Substitutions in an antibody Fv against a BlaI/MecI/CopY family regulator

The starting design was an antibody Fv that sat across helices, strands and a loop of its target, a BlaI/MecI/CopY family transcriptional regulator from Oscillospiraceae. All structures and binding effects here were computed and would need confirming by experiment.

Target: MPEQYFTFSKKEQELMELFWDAGTPLARGEILERAANRKTSWKPNSVHILVNSLMEKGALEVAGYYLSSRKLGRTFQPTLTLQDYRLMQVKHAVILAVEAGVSAKEIKAAVDEGLK

Starting design: VH: EVQLQQSGPELVQPGASVKISCKTSGYTFTLYSMHWVKQSHGKSLEWIGGIIPMTEEASYKQSFKDKATLTVDKSSSTAYMELNSLTSEDSAVYYCATENLKYWGQGTLVTVSA VL: DILLTQSPAILSVSPGERVSFSCRASQSVKSDLHWFQQRINGSPRLLIEYTDTLQSGIPSRFSGSGSGTDFTLTINSVESEDIADYYCQQSEDFPYTFGSGTKLEIK

Numbering runs sequentially along each chain and follows no antibody scheme. Antibody residues are marked heavy or light, and unmarked numbered residues belong to the target.

The heavy chain covered the target's strands. Heavy Thr30 and Leu31 made backbone hydrogen bonds to Tyr65, against which heavy Ile52 and Met54 rested. Heavy Leu31 also touched Val62, heavy Glu57 met Leu67, and heavy His35 met Leu72. Arg74 lay against heavy Tyr32 and formed a salt bridge with heavy Glu99.

Light Asp32, Glu92 and Asp93 faced the positive charges of the target's Arg28, Arg70 and Lys71, while light Phe94 lay along the stretch from Arg70 to Leu72. Light Tyr50 and Thr53 met the helices, and light Ser31 reached Asn45. This design was the first template, meaning the best design so far, from which a variant was made and against which it was judged.

The first variant had glycine in place of light Tyr50. It would seem that this left predicted affinity far lower. The tyrosine had rested against Arg28 and His48, and without it no reliable pose emerged. Glycine has no side chain, so losing that fitted ring was a likely cause.

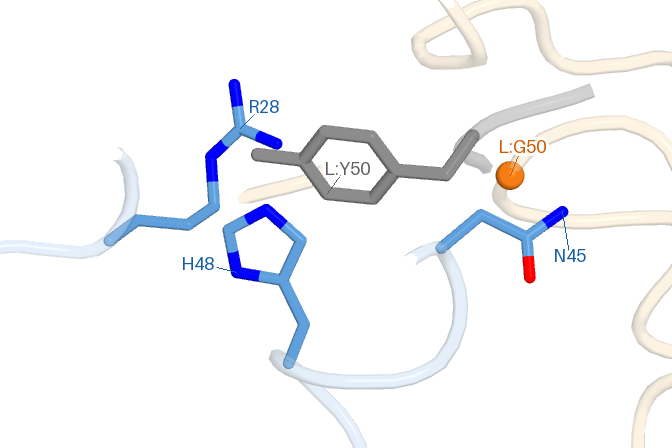
Glycine in place of light Tyr50, with the old side chain gray, the new residue orange, and target Arg28, Asn45 and His48 blue. Here and below, any dashes link polar atoms that lie close in one sampled model; only those that persist from model to model count as bonds in the text.

Arginine in place of light Ser31 was flagged as lowering predicted affinity. The serine had hydrogen-bonded to Asn45, whereas the variant could not be placed with confidence. A long, positive side chain may have been unwelcome near Arg28. The template stayed as it was.

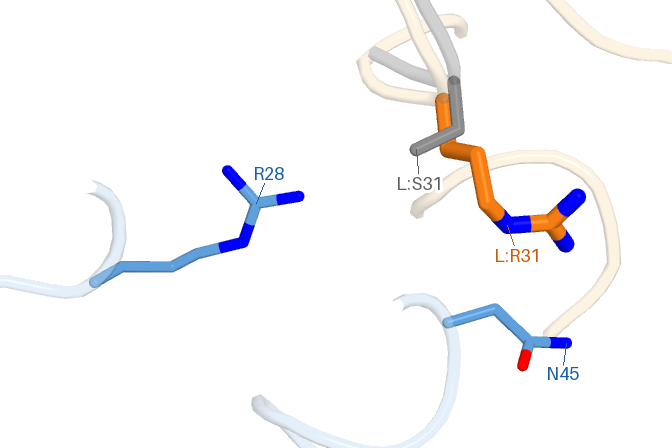
Arginine in place of light Ser31, with target Arg28 and Asn45.

Glutamate in place of light Asp32 ranked above the template in predicted binding. The aspartate had formed salt bridges with Arg28 and Lys71, and the glutamate kept only the one to Arg28. Its extra methylene may have presented the same charge at a better distance, though the contacts alone did not explain the gain. This variant became the template.

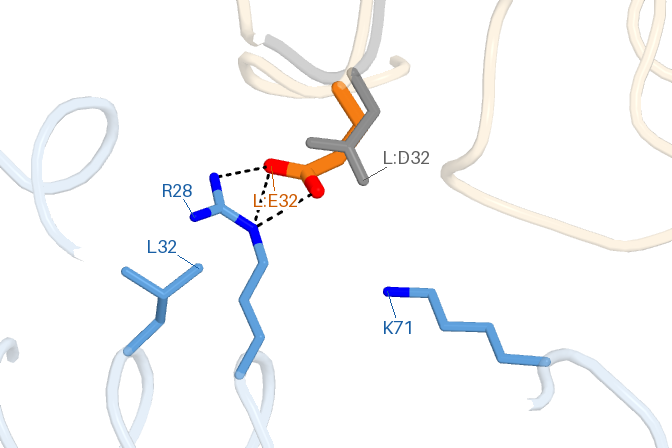
Glutamate in place of light Asp32, with target Arg28, Leu32 and Lys71.

The next variant combined arginine in place of heavy Ser33, alanine in place of heavy Gly50, and leucine in place of both light Tyr50 and light Phe94. Together they appeared to leave modelled affinity far lower. No dependable pose remained to inspect. The rings that had met Arg28, His48 and the Arg70 loop were gone, and a positive charge had been added opposite a basic site, but no single substitution could be blamed.

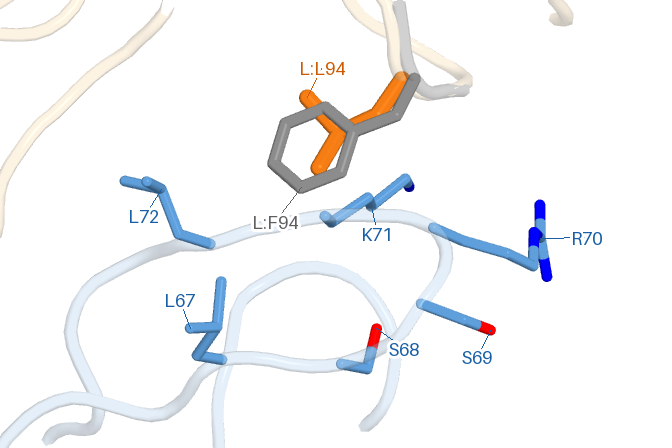
Leucine in place of light Phe94, with the variant laid onto the template's pose beside target Leu67 through Leu72.

For alanine in place of heavy Pro53, the affinity prediction came back about flat. Neither residue made lasting contact with the target, and this CDR-H2 position apparently did not need proline's rigidity. The substitution was not kept.

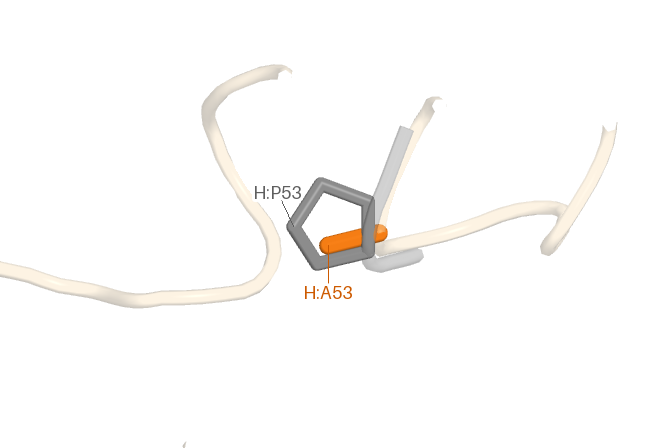
Alanine in place of heavy Pro53, with no target residue close enough to draw.

Serine in place of light Thr53 stood roughly level with the template in computed binding. Serine retained a hydroxyl and the hydrogen bond to His48 but, lacking threonine's methyl group, stopped packing against His48 and Ile49. Elsewhere, light Glu49 gained a hydrogen bond to His48, and heavy His35 lost its packing with Leu72. The template was unchanged.

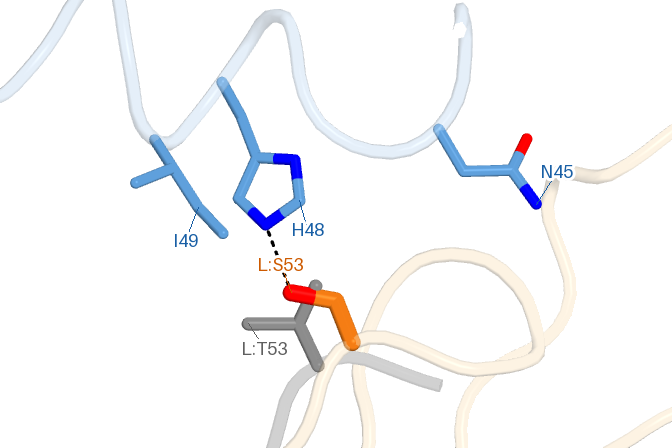
Serine in place of light Thr53, with target Asn45, His48 and Ile49.

Aspartate in place of heavy Ser33 seemed to leave predicted affinity higher. The serine had only grazed Tyr65 and Leu72, while the aspartate settled against Leu72. Heavy Met54 gained packing with Tyr65, as did heavy Ser59 with Leu67. In exchange, heavy Leu31 and Tyr32 lost backbone hydrogen bonds to Tyr65, and heavy Glu99 lost its packing with Arg74. A closer fit and added negative charge near a basic site may both have helped. This variant became the template.

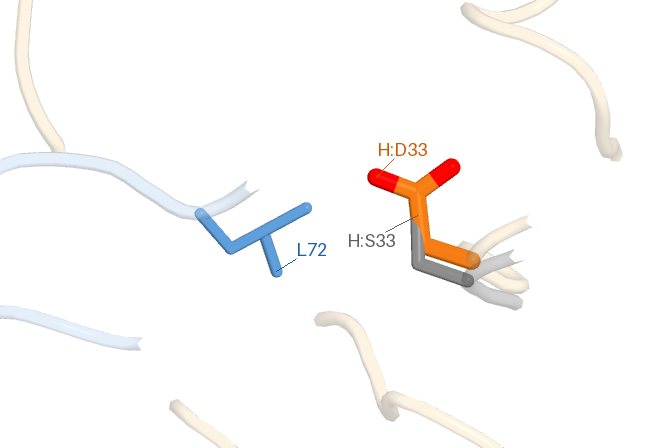
Aspartate in place of heavy Ser33, with target Leu72.

Another variant carried alanine in place of heavy Tyr32, serine in place of heavy Gly50, tryptophan in place of light Tyr50 and valine in place of light Phe94. It was flagged for a large fall in expected affinity, and its position on the target was uncertain. Removing the rings beside Arg74 and the Arg70 loop might have left gaps, or tryptophan might have crowded Arg28 and His48. These effects could not be separated.

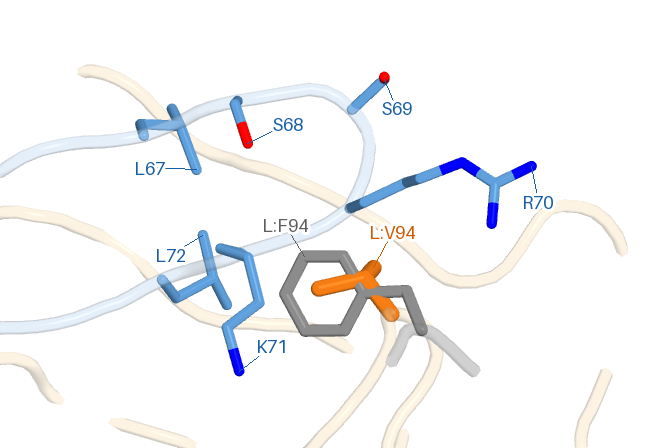
Valine in place of light Phe94, with target Leu67 through Leu72.

Threonine in place of heavy Tyr32 fell below the template in predicted binding. The tyrosine had lain against Arg74, whereas threonine hydrogen-bonded to Tyr65. A backbone bond to Tyr65 also passed from heavy Thr30 to heavy Leu31, and heavy Met54 and Ser59 lost their packing. The new hydrogen bonds apparently did not make up for an aromatic face beside arginine's flat, charged group, and the tyrosine stayed.

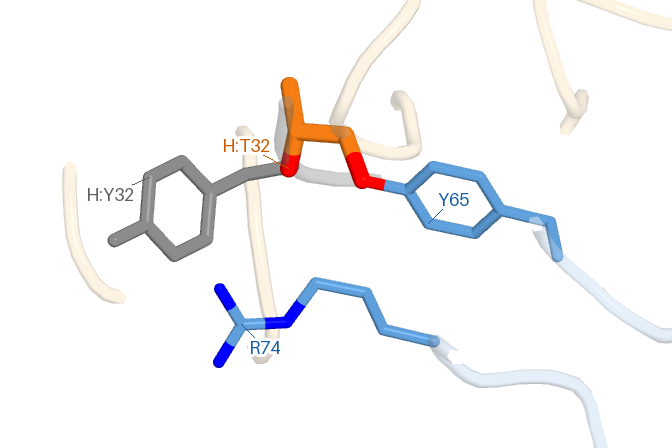
Threonine in place of heavy Tyr32, with target Tyr65 and Arg74.

Leucine in place of light Phe94, this time alone, registered little change in modelled affinity. Leucine no longer packed against Leu67, but it kept the backbone-to-backbone hydrogen bond with Arg70 and still lay along Arg70, Lys71 and Leu72, suggesting that a ring was unnecessary. Light Glu92 and Asp93 gained polar contacts with Lys71, while heavy His35 lost its hold on Leu72 and light Ser31 its bond to Asn45. The variant was not adopted.

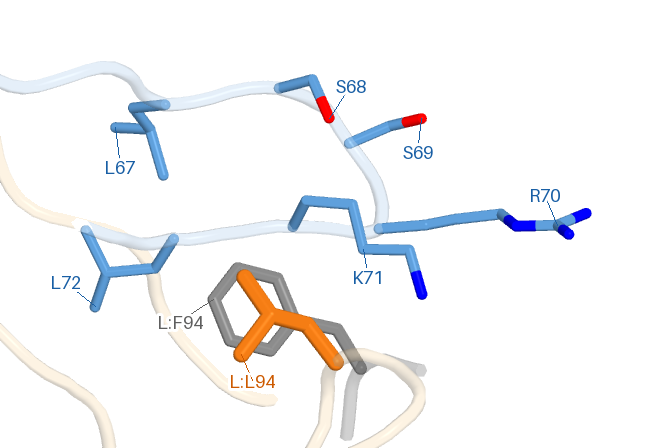
Leucine in place of light Phe94, with target Leu67 through Leu72.

Tyrosine in place of light Ser31, serine in place of light Thr53, leucine in place of light Phe94 and tryptophan in place of light Tyr96 together ranked about level with the template in predicted binding. Light Tyr31 traded a hydrogen bond to Asn45 for packing, light Ser53 hydrogen-bonded to His48, and light Leu94 held the Arg70 loop. Light Trp96, like the tyrosine before it, only brushed the target. The added bulk seemed to buy little, and the template stood.

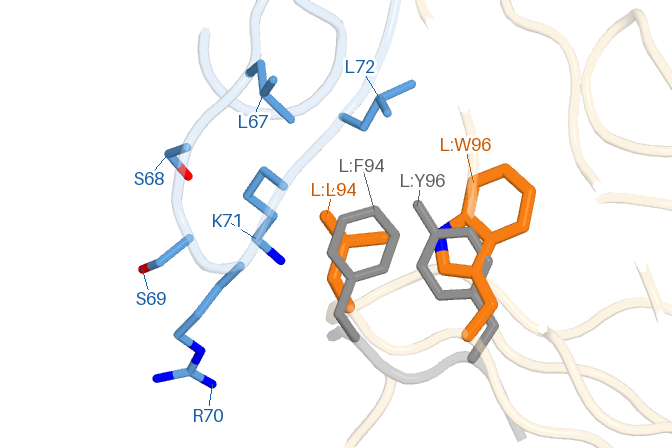
Leucine in place of light Phe94 and tryptophan in place of light Tyr96, with target Leu67 through Leu72.

It would seem that arginine in place of heavy Glu56 left computed affinity about where it was. Neither side chain engaged the target steadily, which probably explained why even a charge reversal mattered so little. The template was retained.

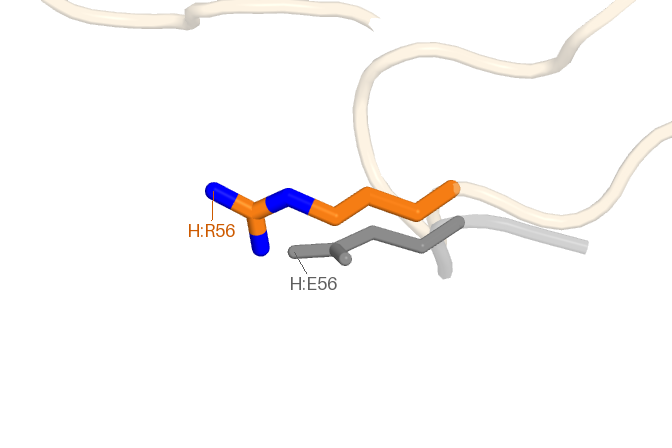
Arginine in place of heavy Glu56, with no target residue close enough to draw.

Glutamate in place of heavy Tyr32 came with methionine in place of heavy Ser59, serine in place of light Thr53 and proline in place of light Phe94. The affinity prediction was sharply down, and no trustworthy pose was found. Proline restricts the backbone and lacks an amide hydrogen, so it may have broken the backbone bond with Arg70. Losing the ring beside Arg74 or altering the contact with Leu67 could also have contributed.

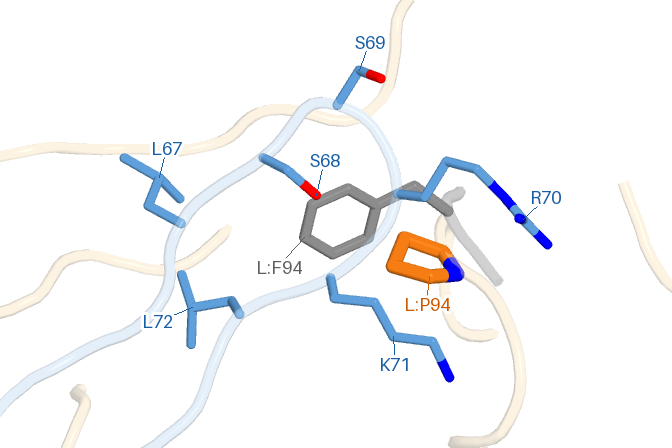
Proline in place of light Phe94, with target Leu67 through Leu72.

A further variant joined arginine in place of heavy Glu56, serine in place of light Thr53, alanine in place of light Gln55 and leucine in place of light Phe94. Its predicted binding placed it above the template. Heavy Arg56 and light Ala55, like their predecessors, made no steady contact, light Ser53 only skimmed the target, and light Leu94 kept hold of the Arg70 loop. Light Tyr50 gained a backbone hydrogen bond to Asn45, and Lys71 gained a backbone hydrogen bond with light Glu92 and a salt bridge with light Asp93. Packing was lost between heavy Ile52 and Leu67, and between light Asp93 and Arg70.

The new polar contacts may have helped, although those to Lys71 had also appeared with the leucine alone. Three of these substitutions had been about neutral singly and the alanine was never isolated, so none could take the credit. All four entered the template.

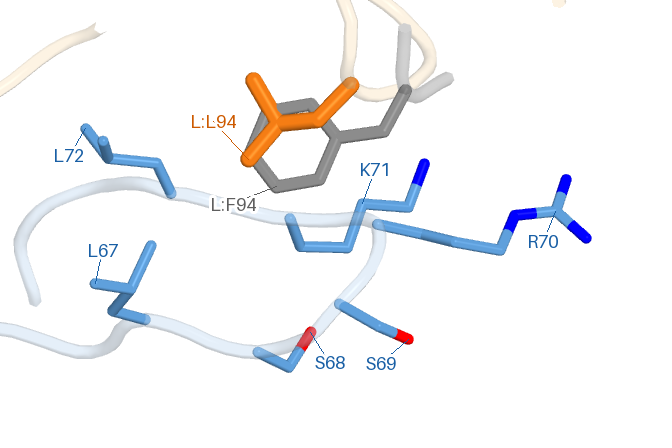
Leucine in place of light Phe94, with target Leu67 through Leu72.

Isoleucine in place of heavy Tyr32, valine in place of heavy Ala58, threonine in place of light Glu32 and methionine in place of light Glu92 appeared to leave predicted affinity far lower. Light Thr32 lost the salt bridge to Arg28, and light Met92 lost the one to Lys71 while keeping its backbone bond. Heavy Ile32 scarcely reached Arg74, and heavy Val58 remained marginal at Leu67. Heavy Glu99 gained packing and a salt bridge with Arg74, but heavy Leu31, His35 and Ser59 lost packing. The loss of two acids and a ring was a plausible joint cause, and the variant was set aside.

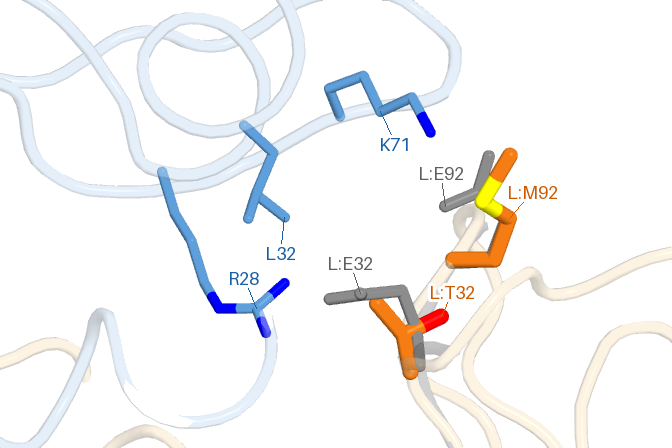
Methionine in place of light Glu92 and threonine in place of light Glu32, with target Arg28, Leu32 and Lys71.

The best design overall therefore carried heavy Asp33 and Arg56 with light Glu32, Ser53, Ala55 and Leu94. It was predicted to bind far better than the starting design, with a confidently modelled interface.

Final design: VH: EVQLQQSGPELVQPGASVKISCKTSGYTFTLYDMHWVKQSHGKSLEWIGGIIPMTREASYKQSFKDKATLTVDKSSSTAYMELNSLTSEDSAVYYCATENLKYWGQGTLVTVSA VL: DILLTQSPAILSVSPGERVSFSCRASQSVKSELHWFQQRINGSPRLLIEYTDSLASGIPSRFSGSGSGTDFTLTINSVESEDIADYYCQQSEDLPYTFGSGTKLEIK

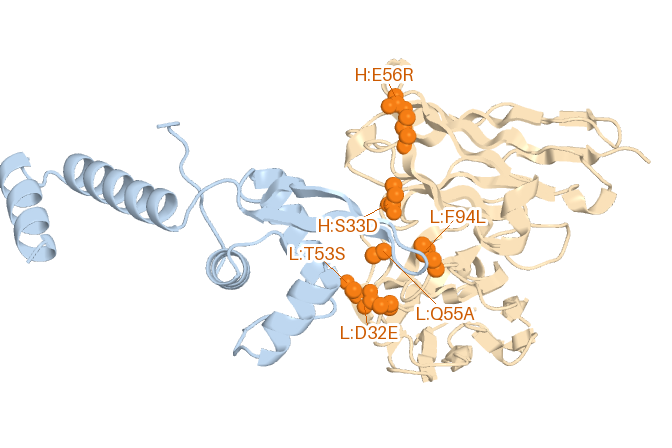
The whole final complex, with the target pale blue, the antibody pale orange and the side chains that differ from the start as orange spheres.

Overall, the predictions favored acids facing the target's basic residues: glutamate at light 32 for Arg28, light Glu92 for Lys71, and light Asp93 for Arg70 and Lys71. They favored tyrosine at light 50 against Arg28 and His48, tyrosine at heavy 32 against Arg74, and aspartate over serine at heavy 33 beside Leu72. Light 94 suited phenylalanine or leucine, with a backbone free to bond to Arg70. Heavy Leu31, Ile52 and Met54 supplied hydrophobic cover for the target's Val62 and Tyr65, though they were never varied. Light 53 accepted either small hydroxyl side chain, and heavy 53 and 56 tolerated the changes tried.

The predictions argued against removing either tyrosine or placing arginine at light 31. Less certainly, since these changes came only in combinations, they also disfavored neutral residues at light 32 and 92, arginine at heavy 33, and valine or proline at light 94.